Interviewer: The target is the flagellar secretion chaperone FliS from Nitrospinota.

Target sequence: MFPHRLHNEYRHNEVATSSQGKLIIMMYEGALKCTTLALEGIDSKDLVKKGTYINKTHDIINELSCALDIEKGGDVARKLESLYQFILHQLTLANVKSDRKALESIVNVLTTLMGAWKEILDDKVNNQTDNGQKNGATHSHKKITSRC

Starting binder: DEELERAIEEFRRRMREYAERFRERAKERGIPPGYVRLAIAIVFFLAYMELDNYLERREDSDDIREVIDEIADEAEDFLAVFLLDLAAFFGEN

Here is the predicted structure of the unmutated complex.
């Protein structure tokens, strides 16, 4: 149920609803939390904790990757897919070698991408509430209802 | 050693230049800033990852500047493609 529903919404690339955008953000937040817990596993030499949370991170990234609509998303979706594949590779290295730097690079990538997604979501919300055309000196909100 | 540092600093300068130029062109085309930020992040991480991989595996006989310049050229090409894709999606309809 989860993969099918998320996959369907993500593949349309029409983030018209705040609920779809919020799900993507929650997946990024979940991946970051799991990556941090895996780092803690490395630091405390708790191999079970490390492996558990690396696997959970891997599952979340794989779900994000599978949900991309490559045919409709063009080169942006294709390059984002490549970046997810890099993250999956780094997770394997981190697990096999207890490589702290690999996990740290994943935290950096996910944090940066999440910031961009949050800005995209904020822009969609503003367009729905602001009807999108606040040009000119009277900036804000000459019309509130169009396009919504 | 110093040659390597100089090549890496030039790479960083070129990447910043490409990002600034991309932002300007995207703004002219009406592309929302969140997608501009996403595109830059994707290309930058891929380019820096390729640079890191090269630096870890390079041999002393390599022409370091030429390889690093090719990585930067590839990043510029990807940003150019991204601009066209995003402009087609947002700029005209």
């Amino acid at each position: 149920m989860f993969p099918h529903r998320l996959h369907n919404e993500y593949r349309h690339n029409e983030v018209a609803t705040s609920s779809q955008g919020k799900l993507i953000i929650m997946m990024y937040e979940g991946a970051l939390k799991c990556t941090t817990l895996a780092l803690e596993g490395i630091d405390s030499k708790d191999l079970v904790k490390k492996g558990t949370y690396i696997n959970k991170t891997h599952d979340i990234i794989n779900e994000l990757s599978c949900a991309l609509d490559i045919e409709k998303g063009g080169d942006v979706a294709r390059k984002l897919e490549s970046l997810y594949q890099f993250i999956l590779h780094q997770l394997t290295l981190a697990n096999v070698k207890s490589d702290r730097k690999a996990l740290e690079s994943i935290v950096n990538v996910l944090t940066t991408l999440m910031g961009a997604w949050k800005e995209i979501l904020d822009d969609k919300v503003n367009n729905q509430t602001d009807n999108g055309q606040k040009n000119g000196a009277t900036h804000s909100h000459k019309k509130i209802t169009s396009r919504c | 050693d110093e040659e390597l540092e100089r090549a890496i600093e030039e790479f960083r300068r070129r990447m910043r230049e490409y990002a600034e130029r991309f932002r300007e062109r995207a703004k002219e085309r009406g592309i929302p800033p969140g997608y501009v930020r996403l595109a830059i992040a994707i290309v930058f991480f891929l380019a820096y990852m390729e640079l890191d991989n090269y630096l870890e595996r390079r041999e002393d006989s390599d022409d370091i500047r030429e390889v690093i310049d090719e990585i930067a050229d590839e990043a510029e090409d990807f940003l150019a493609v991204f601009l066209l894709d995003l402009a087609a999606f947002f700029g005209e309809n």

Every structure and binding outcome here is computed, not measured.

The first variant combines Gly34Tyr and Met49Phe. Binder Gly34 grazes target Ala116, Glu119 and Ile120, while Met49 rests on target Leu83 and Phe86. Is predicted binding up, down or flat?

Designer: Sharply down, with no reliable pose. A ring may not fit where glycine approaches the target, but either substitution could be responsible.

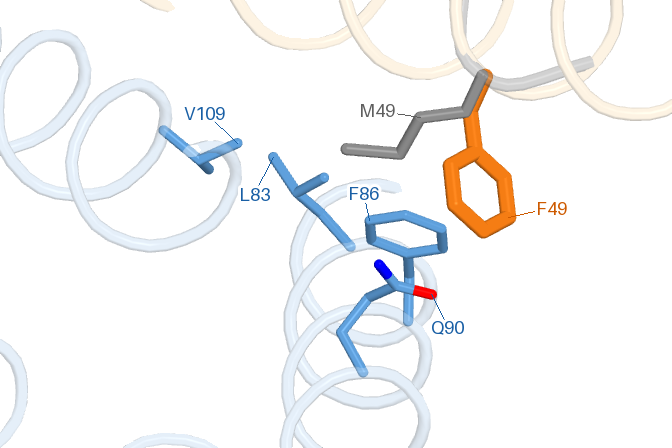
Met49Phe overlaid on the parent's pose near target Leu83 and Phe86, with the old side chain gray, the new orange and target residues blue. These views use one predicted model apiece and draw its polar contacts as dashes; only those that persist from model to model count as bonds in the text.

Interviewer: Binder Tyr35 touches target Ile120, and Asp85 hydrogen-bonds to target Asp75's backbone, close to its negative charge. How would Tyr35Trp with Asp85Glu fare?

Designer: Likely far better, so this becomes the parent. Trp35 adds target His12, Val15 and Trp117. Glu85 reaches target His12 and Gly74 and bonds to the backbones of Asp75 and Val76, though the like charges stay close. Binder Gly34 gains a backbone hydrogen bond to target Asp123. Both the broader ring and the longer acid may contribute.

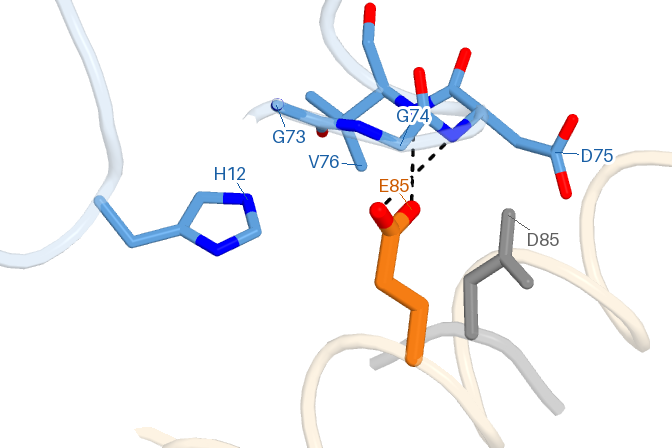
Asp85Glu beside target Gly74, Asp75 and Val76.

Interviewer: Gly34 now has that bond, and binder Phe89 lies against target His12 and Asn13. How do Gly34Lys and Phe89Leu alter recognition?

Designer: Predicted recognition worsens greatly, leaving no dependable pose. Both variants replacing Gly34 suggest little room there, although neither changes it alone.

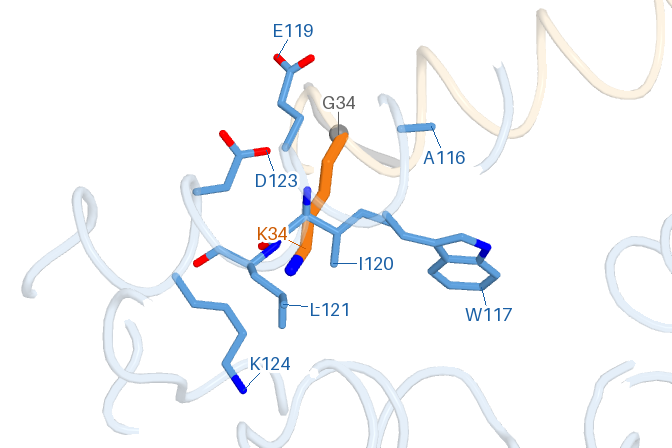
Gly34Lys overlaid on the parent's pose near target Glu119, Ile120 and Asp123.

Interviewer: Take Phe89Tyr alone, at that same contact with target His12 and Asn13. Better, worse or tie?

Designer: A predicted tie, so the parent stays. Tyrosine only brushes target Asn13, suggesting this contact matters little.

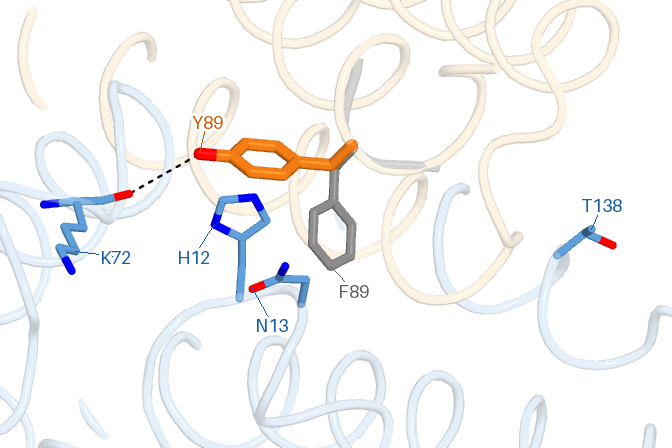
Phe89Tyr near target His12 and Asn13.

Interviewer: Binder Ile42 nestles against target Lys79 and Leu80. Does Ile42Gln send binding up, down or nowhere?

Designer: Far down in the prediction, with no credible pose. A polar amide probably suits this spot poorly, between a leucine and the hydrocarbon stem of a lysine.

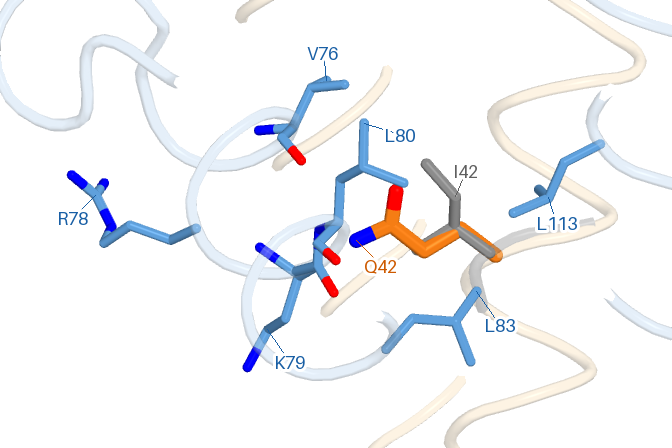
Ile42Gln overlaid on the parent's pose near target Lys79 and Leu80.

Interviewer: Were the binder to carry Met49Tyr, replacing the methionine on target Leu83 and Phe86, how would it do?

Designer: Likely far better, and it becomes the parent. Tyr49 packs against target Phe86 alone. Aromatic rings often pair well, but the contacts don't explain so large a gain.

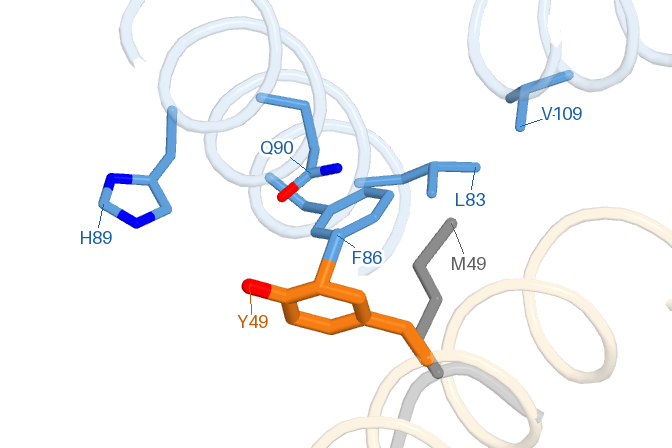
Met49Tyr near target Leu83, Phe86 and Gln90.

Interviewer: Next come Pro33Ser, Ala41Leu and Tyr49His. Binder Pro33 skims target Glu119 and Asp123, Ala41 skims target Thr112 and Leu113, and Tyr49 meets target Phe86. What happens to recognition?

Designer: It is predicted to worsen severely, with no trustworthy pose. Leucine may crowd the interface, histidine may pack less well, or serine may loosen the helix's start.

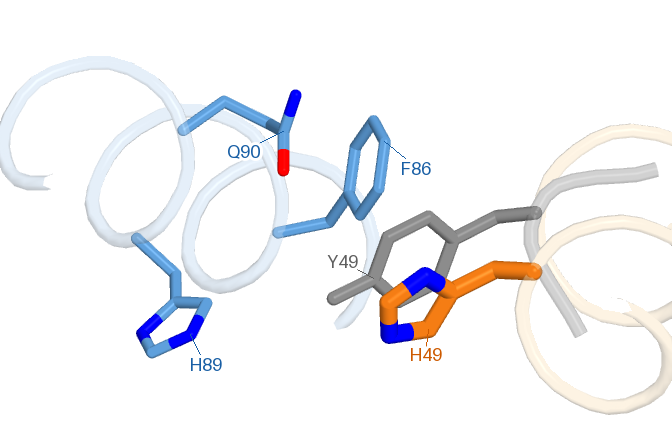
Tyr49His near target Phe86 and Gln90.

Interviewer: Binder Phe45 covers target Leu83, Asn108, Val109 and Thr112. Phe89 now touches target Tyr10, and Glu92 has no stable contact. How would you tag Phe45Asp with Phe89Met and Glu92Ile?

Designer: Much worse, as modelled, and no pose is convincing. Burying a charge against target Leu83 and Val109 is a plausible cause, though it isn't isolated.

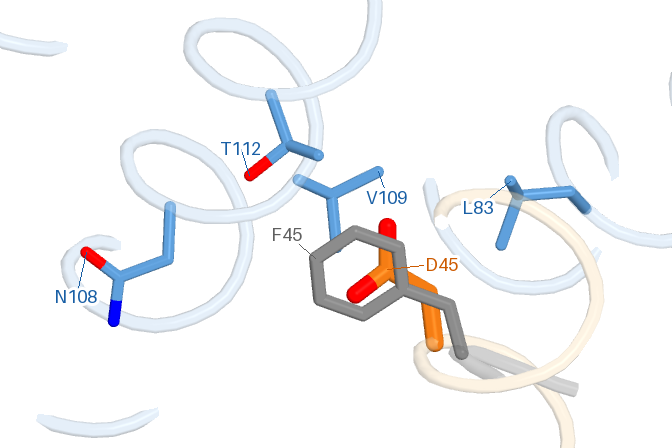
Phe45Asp near target Leu83, Val109 and Thr112.

Interviewer: Phe45Asn replaces the same ring, alongside Glu50Lys and Asn53Asp, where neither old residue steadily touches the target. Up, down or flat?

Designer: Predicted binding is up, and all three carry forward. Asn45 keeps target Leu83 and Val109 and hydrogen-bonds to Thr112. Lys50 lies on target Phe86, while Asp53 makes no lasting contact. Binder Ala41 now packs against target Thr112, Tyr49 reaches target Gln90 and Ser105, and Glu85 is no longer near target Asp75's charge. A small neutral amide may let the helix settle closer, but the credit can't be divided.

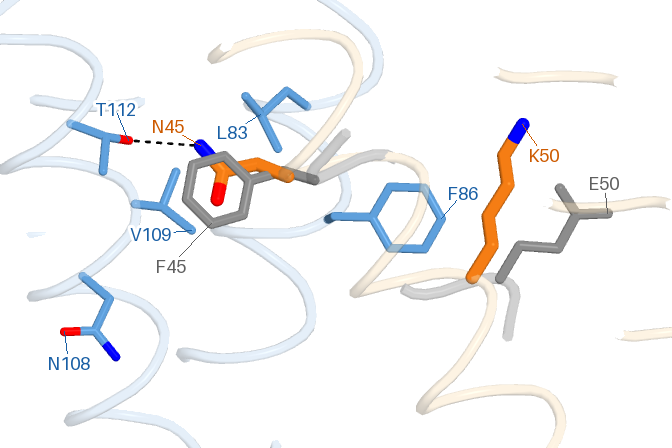
Phe45Asn and Glu50Lys with target Leu83, Phe86, Val109 and Thr112.

Interviewer: Binder Arg37 rests on target Gly115 and Ala116 and forms a salt bridge with Glu119. How would Arg37Ser compare?

Designer: Likely on par, so arginine stays. Serine keeps target Ala116 and hydrogen-bonds to Glu119, which may make up for the salt bridge.

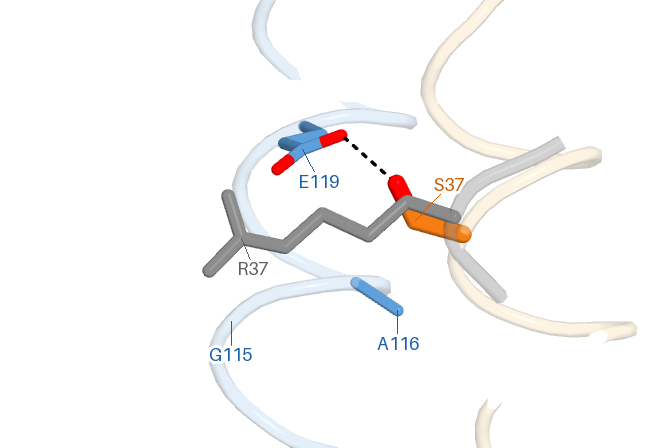
Arg37Ser with target Gly115, Ala116 and Glu119.

Interviewer: Binder Asp52 has no regular target partner, and Phe78 leans on target Lys79. How do Asp52Leu and Phe78Asp affect recognition?

Designer: Predicted recognition is about unchanged, and neither is kept. The pose shifts, with Leu52 still unengaged. Asp78 forms a salt bridge with target Lys79 but sits near target Asp75, while binder Lys50 approaches Lys79. Attraction and repulsion may cancel.

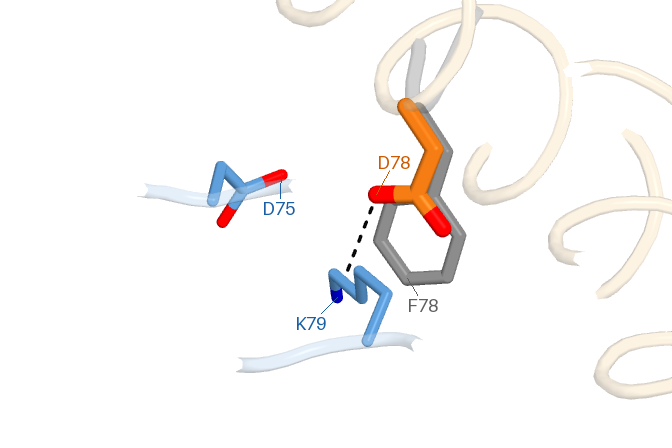
Phe78Asp beside target Asp75 and Lys79.

Interviewer: Now Leu46Phe, Glu85Lys and Leu86Phe. Binder Leu46 spans target Lys79, Ser82, Leu83 and Phe86. Glu85 bonds to the target backbone, and Leu86 grazes target Val76. Better, worse or tie?

Designer: Far worse, by prediction. The binder shifts, Phe46 misses target Phe86, Lys85 only brushes target Asp75, and the new Phe86 finds no steady partner. Binder Tyr49 loses a hydrogen bond to target Ser105, and Phe82 leaves target Asp75 and Lys79, despite a new salt bridge from binder Glu74 to Lys79. Lysine cannot accept the backbone hydrogen bonds as glutamate does, which may explain part of the loss.

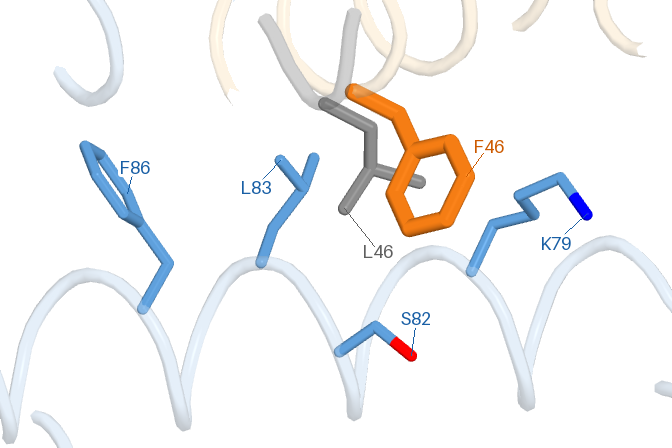
Leu46Phe with target Lys79, Ser82, Leu83 and Phe86.

Interviewer: Neither binder Asp63 nor Phe89 holds a steady target contact in this parent. With Asp63Gly and Phe89Tyr, is binding up, down or flat?

Designer: Flat in the model, and the parent stands. Neither new residue engages the target, so both probably lie outside the working interface.

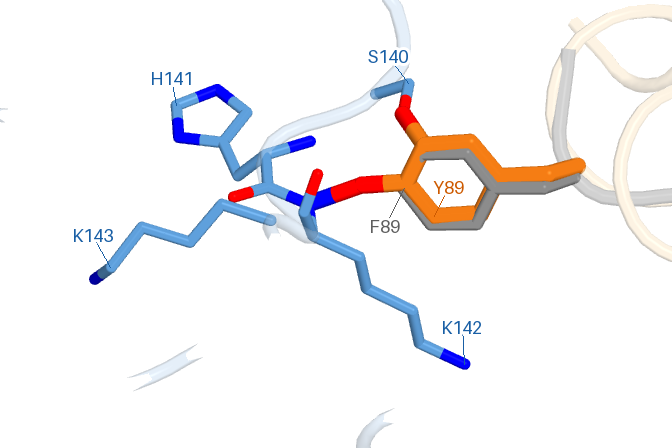
Phe89Tyr with target Ser140 through Lys143.

Interviewer: Suppose the binder carries Arg21Glu, Asp77Arg and Phe82Met. The first two positions make no stable target contact, while Phe82 covers target Asp75, Val76 and Lys79. How would it fare?

Designer: Likely about level, so nothing carries over. Glu21 and Arg77 stay unengaged, and Met82 keeps target Val76 and Lys79. In a shifted pose, binder Glu85 trades its bond to target Val76 for a salt bridge with target Arg78. Methionine seems to supply enough hydrophobic packing.

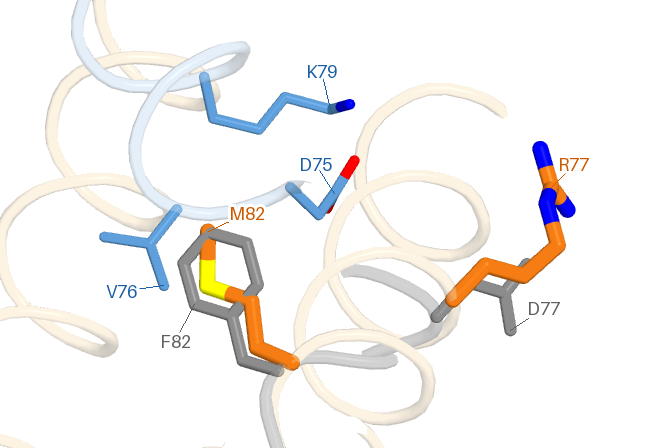
Phe82Met and Asp77Arg with target Asp75, Val76 and Lys79.

Interviewer: What about recognition with Leu46Ala and Phe82Tyr? Binder Leu46 reaches from target Lys79 to Phe86, and Phe82 sits on target Asp75, Val76 and Lys79.

Designer: It is expected to worsen markedly. Tyr82 keeps those partners, but Ala46 only grazes target Leu83. The pose moves, and binder Tyr49 loses target Leu83, Gln90 and its bond to Ser105. The gap left by leucine is the likelier cause, though unproven.

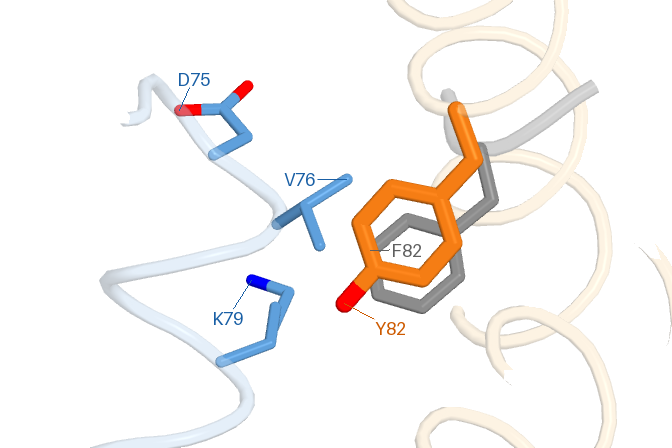
Phe82Tyr with target Asp75, Val76 and Lys79.

Interviewer: Binder Pro32 sits against target Asp123, and Pro33 lightly touches target Glu119 and Asp123. Which tag fits Pro32Leu with Pro33Glu?

Designer: Worse, by a wide predicted margin. The pose changes, Leu32 loses target contact, and Glu33 lies against target Glu119. The prolines may hold this turn in shape, and another acid probably suits this acidic patch poorly.

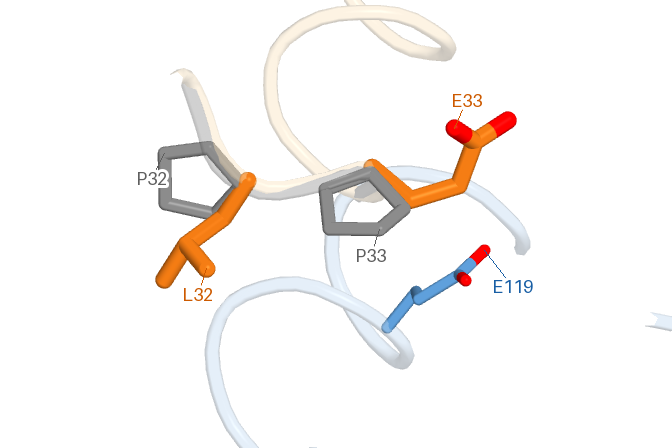
Pro32Leu and Pro33Glu near target Glu119, with the parent overlaid on the new pose.

Interviewer: Consider Ile42Glu with Leu46Trp. Binder Ile42 contacts target Lys79 and Leu80, and Leu46 contacts target Lys79, Ser82, Leu83 and Phe86. Up, down or flat?

Designer: Steeply down in the prediction, without a reliable pose. Glutamate, like glutamine, puts a polar group on a hydrophobic site, and tryptophan may be too bulky.

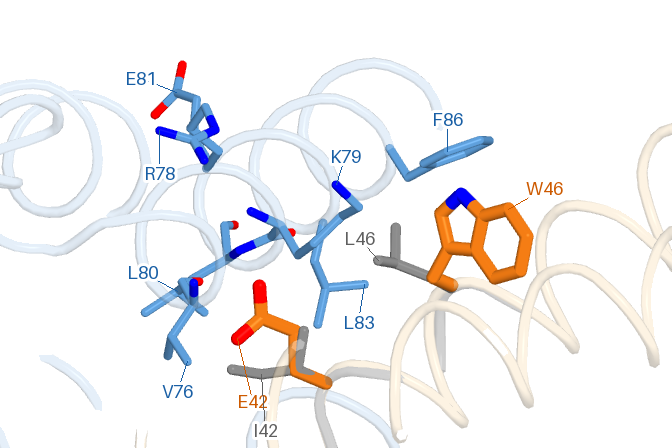
Ile42Glu and Leu46Trp overlaid on the parent's pose near target Lys79, Leu80, Leu83 and Phe86.

Interviewer: Which design comes out best overall?

Designer: The parent carrying Tyr35Trp, Phe45Asn, Met49Tyr, Glu50Lys, Asn53Asp and Asp85Glu. It is predicted to bind far better than the start, with a confidently modelled interface.

Final binder: DEELERAIEEFRRRMREYAERFRERAKERGIPPGWVRLAIAIVFNLAYYKLDDYLERREDSDDIREVIDEIADEAEDFLAVFLLELAAFFGEN

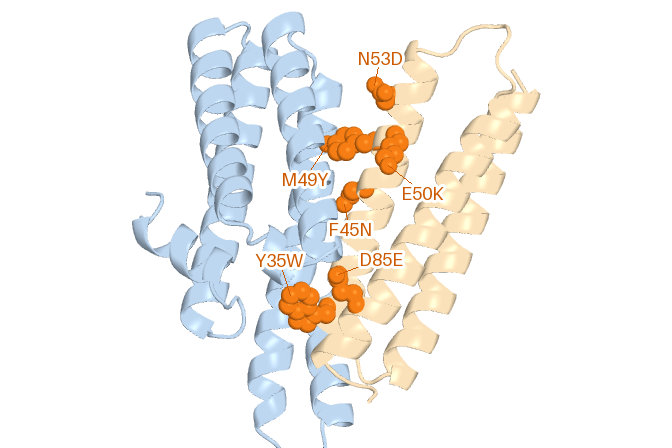
The final complex, with the target pale blue, the binder pale orange and the substituted side chains as orange spheres.

Interviewer: What does this target want from a binder?

Designer: The predictions favor a hydrophobic stripe along the binder's second helix: Trp35 on target Ile120, Leu38 on target Ala116, Trp117 and Ile120, Ile42 on target Lys79 and Leu80, and Leu46 on target Leu83 and its neighbors. They favor tyrosine at binder position 49, against target Phe86 and bonding to Ser105. Neutral Asn45, bonding to target Thr112, and Lys50, on target Phe86, arrive together in a favored variant.

On the third helix, they favor Glu85 accepting hydrogen bonds from the target backbone at Asp75 and Val76, with a hydrophobic residue at 82. Binder positions 37 and 78 tolerate the alternatives tried, and 89 accepts tyrosine.

The clearest thing to avoid is a polar residue at binder position 42. With less certainty, since these substitutions come in combinations, the predictions also disfavor bulk at 34 or 41, a charge at 45, a much smaller or larger residue at 46, lysine at 85, and replacing the prolines at 32 and 33.